A nanobody against a DUF4440 domain-containing protein

A phenylalanine stood out among the small valines and alanines of one helix in the target, a DUF4440 domain-containing protein from Alphaproteobacteria. The site also took in a helix rich in arginine and glutamate, and a charged turn between two strands. The binder was a nanobody, a single antibody domain with three binding loops, CDR1 to CDR3. None of these nanobodies was made or tested, and every structure and outcome was computed.

Target sequence: MRSTGARDHEELKRLNARINDAENRGDRVFLAAVLAPKFAFQRADPERTVDDAGTFLQKVAPGGERTIRVLKPIQLFNDRALVQCIVTQGGRDYHNLRLFVRRDEEWKLLAWANEPH

Starting nanobody: QVQLQESGGGLVQTGGSLRLSCKASGRTYNIVAMAWSRQAPGKQREFVASIRGSDGSTYYSGSVKGRFTVSRDNAKETVYLQMNDLKPEDSAVYYCAALYAVRYSGSVDYITYWGRGTQVTVSS

Folding the sequences together gives this model.
Amino acid sequence: MRSTGARDHEELKRLNARINDAENRGDRVFLAAVLAPKFAFQRADPERTVDDAGTFLQKVAPGGERTIRVLKPIQLFNDRALVQCIVTQGGRDYHNLRLFVRRDEEWKLLAWANEPH
Amino acid sequence: QVQLQESGGGLVQTGGSLRLSCKASGRTYNIVAMAWSRQAPGKQREFVASIRGSDGSTYYSGSVKGRFTVSRDNAKETVYLQMNDLKPEDSAVYYCAALYAVRYSGSVDYITYWGRGTQVTVSS
């Protein structure tokens, strides 16, 4: 069955909430499964460090207190989606930009960048 | 809905090797990833390695990279962990995990199933 735009929006909202929850719990099994091949994450540090999937997963640790608010609209481009969200951690807000791709009827996270407010 | 059965644990000397197996049974079609974690006494459970079902991509913790290899037998829904150059700090209960995707009404839910674990003890 082909997904509708409304179903894709809801699925992406849930997926981003689940990613946030997985980061808080240190759930690397889930995180490894939802990253796309050639995943890249540009961090907000002054050097603009870019982590691949292995480095990202290695840095995940349980005990985080991240909360997330997914911003509207989620921009859909056929089998690609651009999601913006605000993640609050340690009293600081980070604006996140995430590019998802659909593979085998599942959304996978391909690219991610964030910046502090 | 999914049962996981680990095997292959035991006692081994420093520098030795062991191969762990984890067979998934039940409704295995929906398993999208399998993984190994471990827990030593008094410590938190830690990620060891994973393998993604769709493309076979593997990921390793820094403490085991280069020494451990995760692999999968597609015909049997079995995941393996080849552990080489074992060290006393590798002693732990090793747990198999499977990430299970449930699809209904245009939604996807994810459930993680855990095995009961198998003891690995590395002596000096």
């Amino acid at each position: 069955m082909r997904s509708t735009g409304a179903r894709d929006h809801e699925e992406l909202k849930r997926l981003n909430a689940r990613i946030n929850d997985a980061e808080n719990r240190g759930d690397r099994v889930f995180l490894a499964a939802v990253l796309a091949p050639k995943f890249a994450f540009q961090r907000a540090d002054p050097e603009r460090t870019v982590d691949d999937a292995g480095t990202f997963l290695q840095k995940v640790a349980p005990g985080g207190e991240r909360t997330i608010r997914v911003l509207k609209p989620i921009q859909l481009f056929n089998d690609r989606a651009l999601v913006q969200c605000i993640v609050t951690q340690g009293g600081r807000d980070y604006h996140n930009l995430r590019l998802f791709v659909r593979r085998d009827e599942e959304w996978k996270l391909l690219a991610w960048a964030n910046e502090p407010h | 809905q999914v049962q996981l059965q680990e095997s292959g644990g035991g006692l081994v000397q420093t520098g030795g090797s062991l191969r762990l197996s984890c067979k998934a049974s039940g409704r295995t079609y929906n398993i999208v990833a399998m993984a190994w974690s471990r827990q030593a006494p008094g410590k938190q459970r830690e990620f060891v390695a994973s393998i993604r079902g769709s493309d076979g991509s593997t990921y390793y913790s820094g403490s085991v990279k280069g020494r451990f290899t995760v692999s999968r037998d597609n015909a049997k829904e079995t995941v393996y962990l080849q552990m080489n150059d074992l060290k006393p700090e590798d002693s732990a209960v090793y747990y198999c995990a499977a990430l299970y995707a449930v699809r209904y009404s245009g939604s996807v839910d994810y459930i993680t199933y855990w095995g009961r674990g198998t003891q690995v003890t590395v002596s000096s």

Residues were numbered sequentially along each chain, without an antibody numbering scheme. In the starting model, the nanobody's Ala33, Ala35, Phe47 and Tyr59 lay against the target's Ala33, Val29, Arg28 and Ala32, respectively, while its Leu99 and Tyr110 met the target's Phe30. Each candidate carried one or more replacements and was compared with the template, the best design up to that point.

Given R103L+S107R, the first candidate was expected to fall short of the template in binding the target. In CDR3, Arg103 had formed a salt bridge with the target's Glu106 and a hydrogen bond to the backbone of its Glu105, while Ser107 grazed the target's Arg14. The candidate had no reliable bound arrangement to inspect. Leucine could not supply those polar bonds, and a new arginine might have repelled Arg14, but neither replacement could be singled out. The template was unchanged.

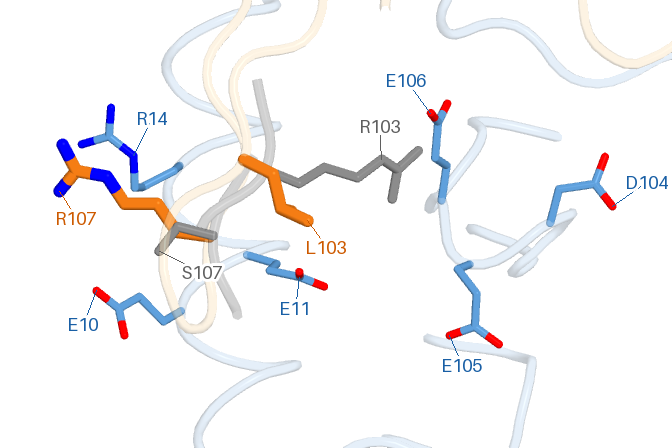
R103L+S107R near the target's Glu11, Arg14, Glu105 and Glu106, with old side chains in gray, new ones in orange and target residues in blue. In every panel, a dashed line is a polar contact in that particular model; a bond that most other predictions lack is treated as absent in the text.

In simulations of the complex, the L99V candidate was predicted to bind far more favorably than the template. Leu99 in CDR3 had rested on the target's Phe30, whereas the shorter valine sat against its Val29 and Ala33. The nanobody's Val108 also reached the target's Glu11, though its Arg103 stopped packing against the target's Glu106. A compact hydrophobic side chain probably let the loop settle better against the helix. This candidate became the template.

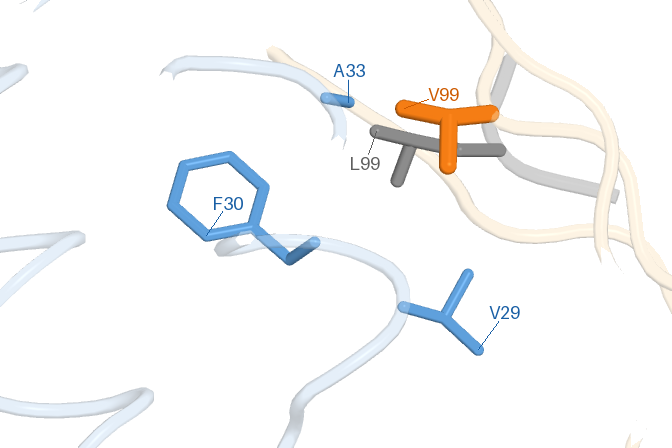
L99V beside the target's Val29, Phe30 and Ala33.

V32T likely favored complex formation. Val32 in CDR1 had only brushed the target's Ala33 and Glu106. Threonine has nearly the same shape but carries a hydroxyl, and it hydrogen-bonded to the target's Glu106 and Lys108, which plausibly explained the gain. The nanobody's Ala101 also came to rest on Glu106, while its Asp109 lost a salt bridge with the target's Arg14. Thr32 joined Val99 in the template.

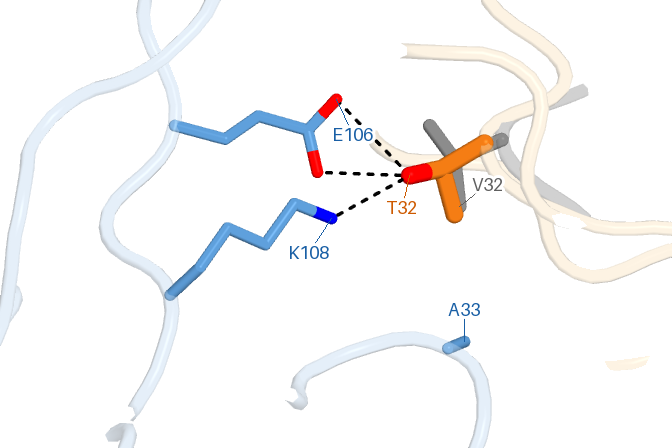
V32T with the target's Ala33, Glu106 and Lys108.

With T32Y, the candidate was expected to bind far less well than the template. Tyrosine spread across the target's Ala33, Val34, Glu106 and Lys108 and bonded to the backbone of its Trp107, but threonine's hydrogen bonds were gone. The nanobody's Phe47, Ser54 and Tyr59 gained contacts, while its Arg52 lost a bond to the backbone of the target's Ala32, its Ala101 left Glu106, and its Asp109 lost a salt bridge with the target's Arg18. The ring seemingly forced its neighbors to shift, a reminder that touching more of the target need not mean fitting it better. Threonine stayed.

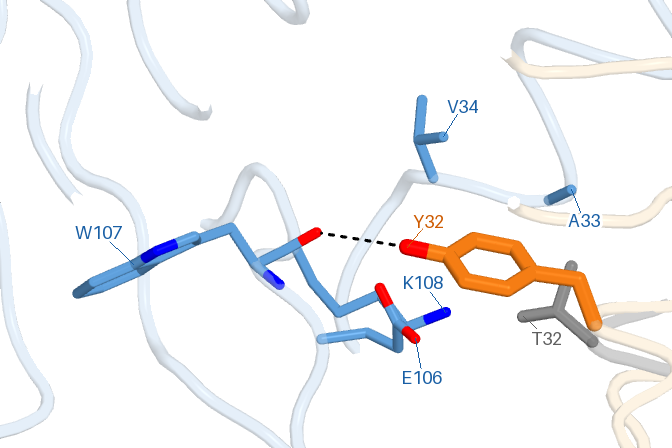
T32Y among the target's Ala33, Val34, Glu106, Trp107 and Lys108.

The Y110G candidate was computed to bind much less favorably than the template. Tyr110 in CDR3 had lain against the target's Phe30 and Val34 and hydrogen-bonded to its Glu106, while the tyrosine's own backbone bonded to the target's Arg18. With glycine, no dependable complex emerged. Removing the side chain presumably took away a link between the hydrophobic helix and the charged turn, and may have loosened the loop. Tyrosine was retained.

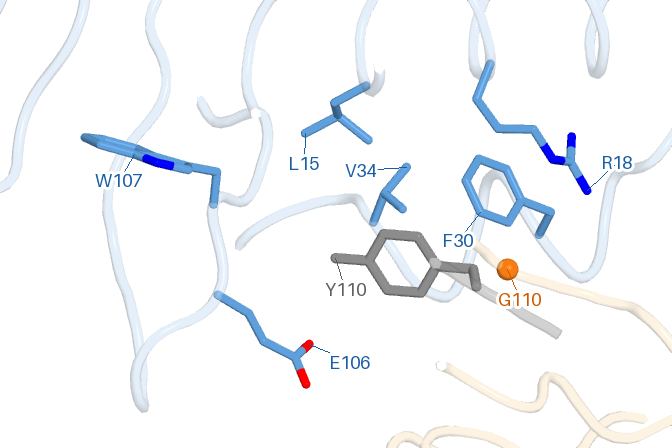
Y110G near the target's Arg18, Phe30, Val34 and Glu106.

S107W likely left complex formation about where it was. Ser107 in CDR3 had hydrogen-bonded to the target's Arg14 in this template. Tryptophan instead lay along the target's Glu11 and Arg14, and the nanobody's Ala101 lost touch with the target's Glu106. Packing against those long side chains may have just offset the losses. The replacement was not adopted.

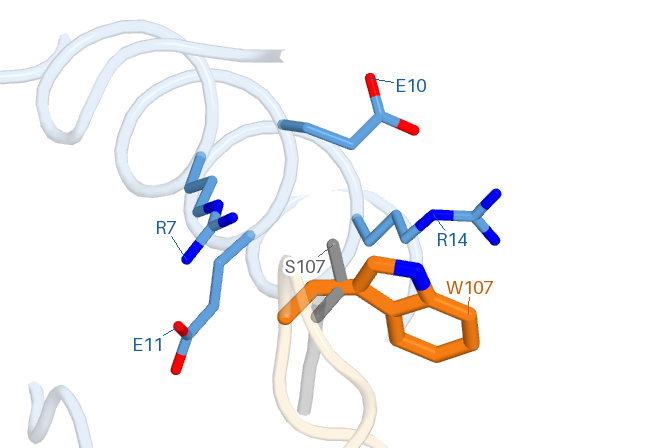
S107W beside the target's Glu11 and Arg14.

Given R52F, the candidate was predicted to bind more weakly than the template. Arg52 in CDR2 had hydrogen-bonded to the backbone of the target's Ala32 and Leu35, where the helix gave way to a loop. Phenylalanine merely leaned on Ala32. Helix ends often expose backbone carbonyls, and a rigid, nonpolar ring was probably a poor partner for them. Arginine stayed in the template.

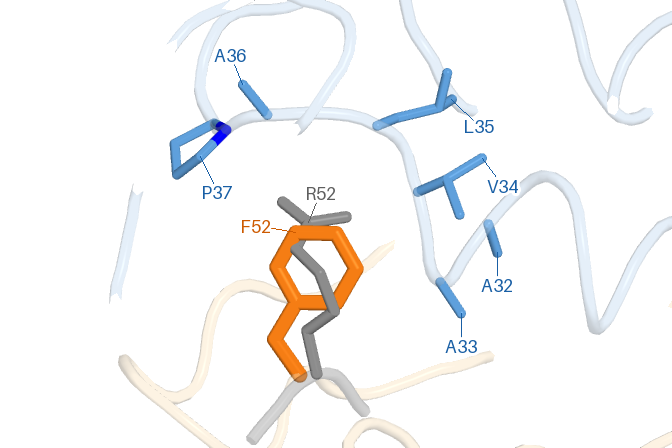
R52F near the target's Ala32 and Leu35.

In the modelled complex, G106E+Y110K bound far less favorably than the template. In CDR3, Gly106 had scarcely reached the target's Arg7, and glutamate only skimmed Arg7 and Glu11. Lys110 kept tyrosine's contacts with the target's Arg18, Phe30 and Val34 and formed a salt bridge with its Glu106. However, the nanobody's Val99 left the target's Val29, and its Arg52 came close to the like charge of the target's Lys108. Either the loss of the ring or the loss of glycine's backbone freedom could have been responsible, and neither replacement was kept.

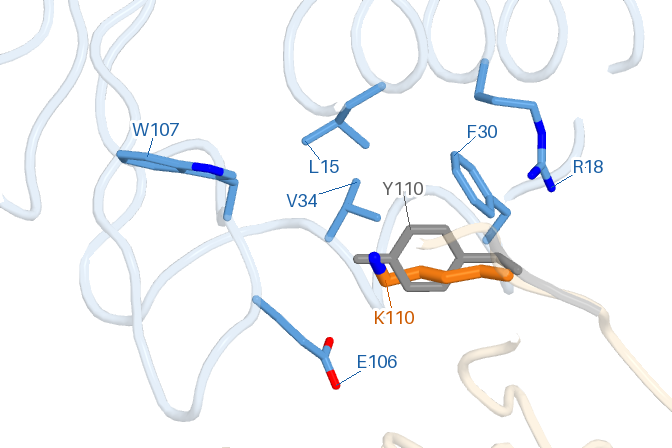
Y110K with the target's Arg18, Phe30, Val34 and Glu106.

Y110N likely disfavored complex formation strongly. As with glycine, the model could not place the nanobody with confidence, so there were no new contacts to compare. Asparagine can form hydrogen bonds, but it was probably too short and polar to cover the target's Phe30 and Val34 while reaching its Glu106. The template kept Tyr110.

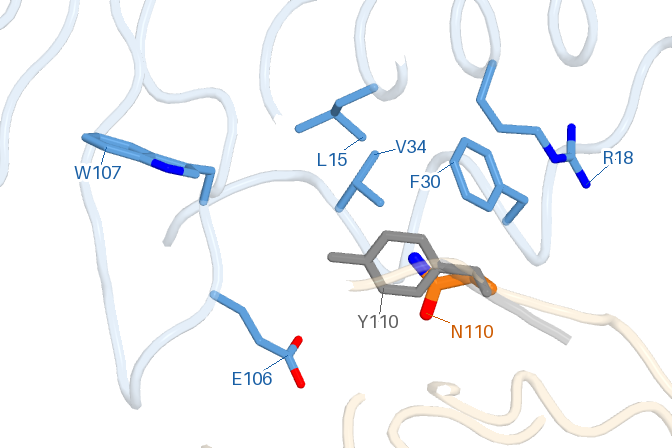
Y110N near the target's Phe30, Val34 and Glu106.

With A101V, the candidate was expected to roughly equal the template in binding. Ala101 in CDR3 had sat against the target's Glu106, which the larger valine hardly touched. That contact was apparently a minor one, and alanine remained.

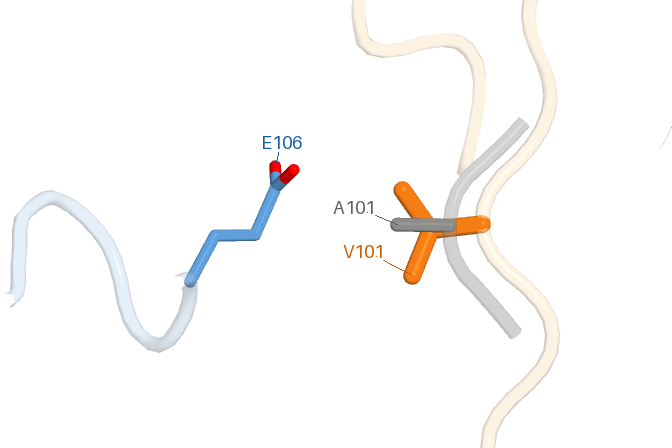
A101V beside the target's Glu106.

As modelled, the S54H candidate bound about as favorably as the template. Serine and histidine at this CDR2 position both made only glancing contact with the target's Asp104. The nanobody's Tyr110 gained packing against the target's Glu106 as its Ala101 lost it. Position 54 seemed too peripheral for this replacement to matter, and serine was kept.

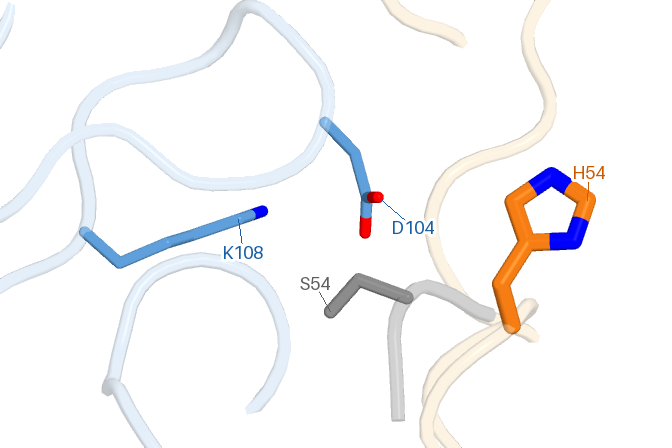
S54H near the target's Asp104 and Lys108.

S57G+Y110R likely had little net effect on complex formation. Ser57 in CDR2 had grazed the target's Pro37, and glycine made no lasting contact. Arg110 preserved the contacts with the target's Arg18, Phe30 and Val34, formed a salt bridge with its Glu106 and bonded to the backbone of its Trp107. Meanwhile the nanobody's Arg52 gave up its backbone partners and lay against Pro37. Arginine's long chain and flat tip may have stood in for tyrosine, although the paired replacement left this uncertain. The template did not change.

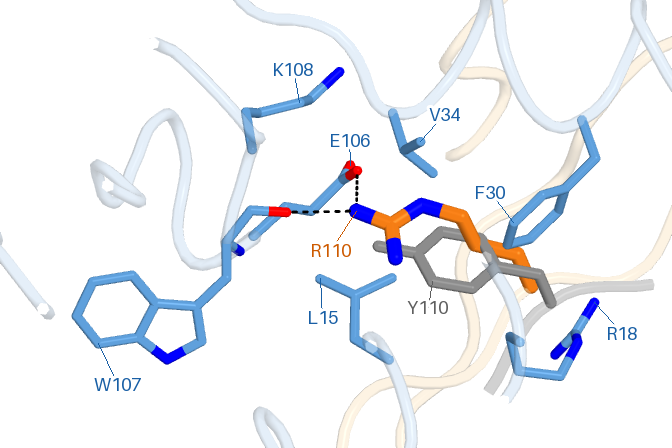
Y110R with the target's Arg18, Phe30, Val34, Glu106 and Trp107.

Given Y110L, the candidate was expected to fall short of the template in binding. Leucine kept the backbone bond to the target's Arg18 and still met its Phe30, but reached neither Val34 nor Glu106. The nanobody's Val99 also lost the target's Val29. The predicted penalty was milder than with glycine or asparagine, suggesting that hydrophobic bulk did part of tyrosine's job and that length and a polar tip did the rest. Tyrosine stayed.

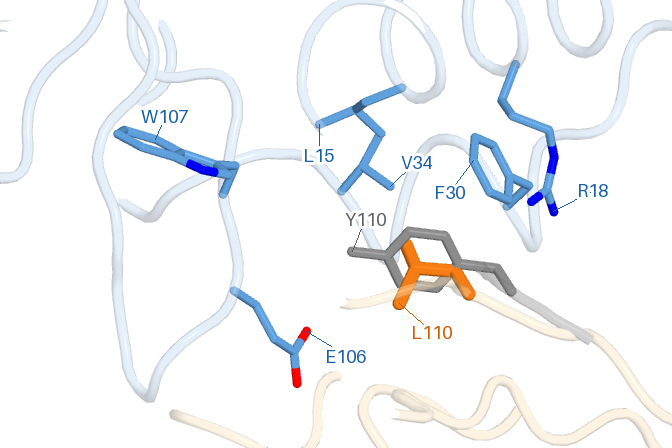
Y110L near the target's Arg18, Phe30, Val34 and Glu106.

In simulations, the R52N+S105R candidate was predicted to bind more favorably than the template. Asn52 kept arginine's hydrogen bond to the backbone of the target's Ala32 but not the one to Leu35. Position 105 in CDR3 had no stable contact as serine or arginine, and the nanobody's Asp109 regained its salt bridge with the target's Arg14. A small, neutral donor may have suited the helix end, but the contacts did not clearly explain the gain or assign it to either replacement. Both entered the template.

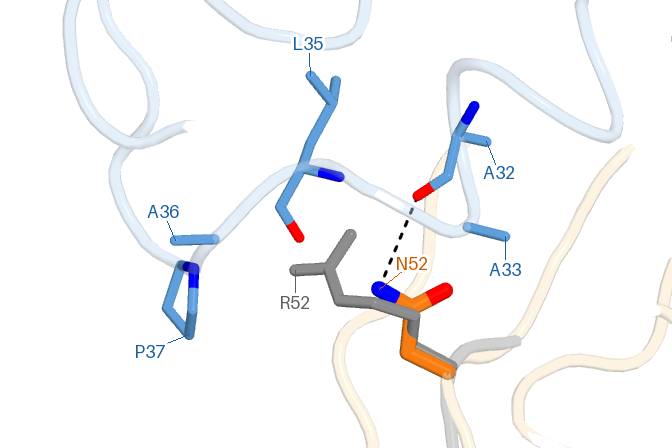
R52N beside the target's Ala32 and Leu35.

S107G likely left complex formation largely unaffected. In the new template, Ser107 only brushed the target's Arg7, Glu11 and Arg14. Glycine retained a faint touch on Glu11, and the nanobody's Asp109 lost its salt bridge with Arg14. Since tryptophan had also been neutral, side-chain size seemed to matter little here. Serine remained.

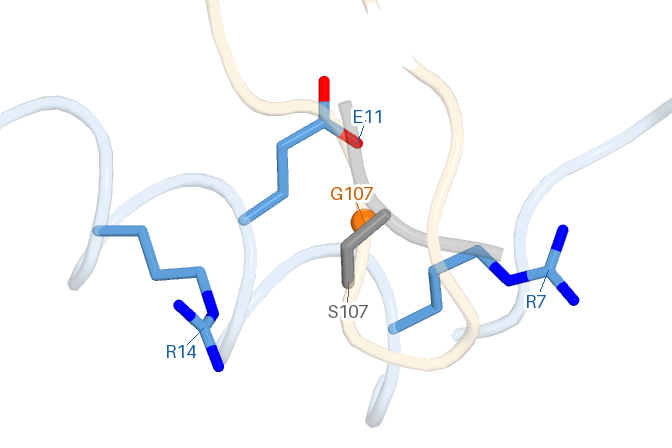
S107G near the target's Arg7, Glu11 and Arg14.

With N52Y+S107A, the candidate was predicted to bind less well than the template. Tyr52 lay across the target's Ala33, Leu35 and Pro37 and traded asparagine's bond to the Ala32 backbone for one to the Leu35 backbone. Ala107, like serine, made only slight contact with the target's Glu11 and Arg14. The tolerance of position 107 made the ring the likelier cause, though it was not tried alone. Neither replacement was carried forward.

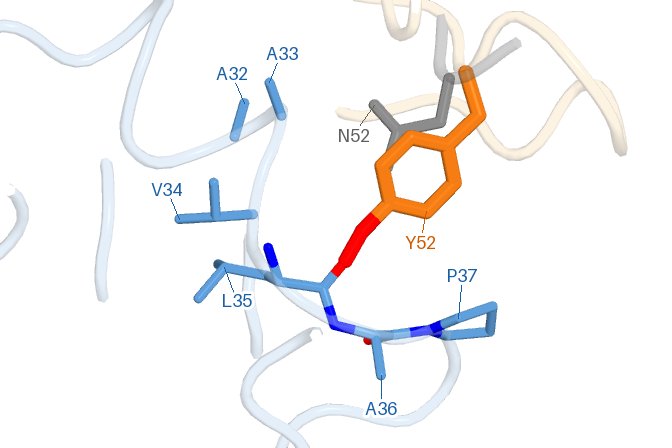
N52Y among the target's Ala32, Ala33, Leu35 and Pro37.

The modelled N52Y+Y104L candidate bound less favorably than the template. Here Tyr52 lost the bond to the target's Ala32 backbone and rested against its Lys108, while the nanobody's Phe47 left the target's Val29. Position 104 in CDR3 made no persistent contact as tyrosine or leucine, although it might have shaped the loop. Taken with the other aromatic replacements at position 52, the result suggested that a ring fitted poorly there. The template stood.

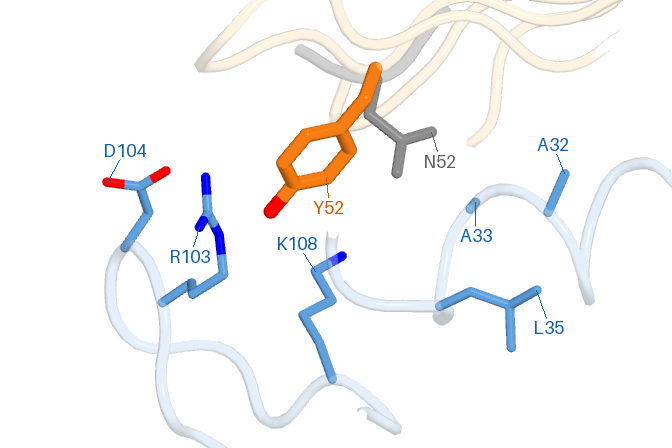
N52Y near the target's Ala32, Leu35 and Lys108.

The best design overall was therefore V32T+R52N+L99V+S105R. It was predicted to bind far better than the starting nanobody, with a confidently modelled interface.

Final nanobody: QVQLQESGGGLVQTGGSLRLSCKASGRTYNITAMAWSRQAPGKQREFVASINGSDGSTYYSGSVKGRFTVSRDNAKETVYLQMNDLKPEDSAVYYCAAVYAVRYRGSVDYITYWGRGTQVTVSS

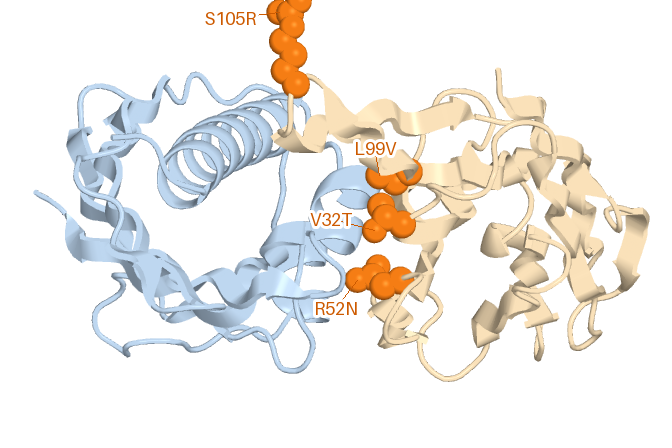
The whole final complex, with the target in pale blue, the nanobody in pale orange and the side chains that differ from the start as orange spheres.

The predictions favored a binder that covered the target's hydrophobic helix closely and offered polar partners around it. On the nanobody, that meant a compact valine at position 99 against the target's Val29 and Ala33, a small hydroxyl-bearing threonine at 32 for its Glu106 and Lys108, and a tyrosine at 110 spanning its Phe30, Val34 and Glu106. Arginine was a possible substitute at 110, seen only alongside S57G. Position 52 did best with a nonaromatic hydrogen-bond donor facing the target's Ala32 backbone, with asparagine favored in company with Arg105.

The nanobody's Ala33, Ala35, Phe47, Tyr59 and Trp114 completed the packing, and its Asp55 and Asp109 paired with the target's Arg103 and with its Arg14 and Arg18, respectively, though none of these was varied. Nanobody positions 54, 101 and 107 tolerated the single replacements tried without a predicted gain. The predictions argued against aromatic rings at 32 and 52, against short or purely hydrophobic side chains at 110, and against the pairs R103L+S107R and G106E+Y110K.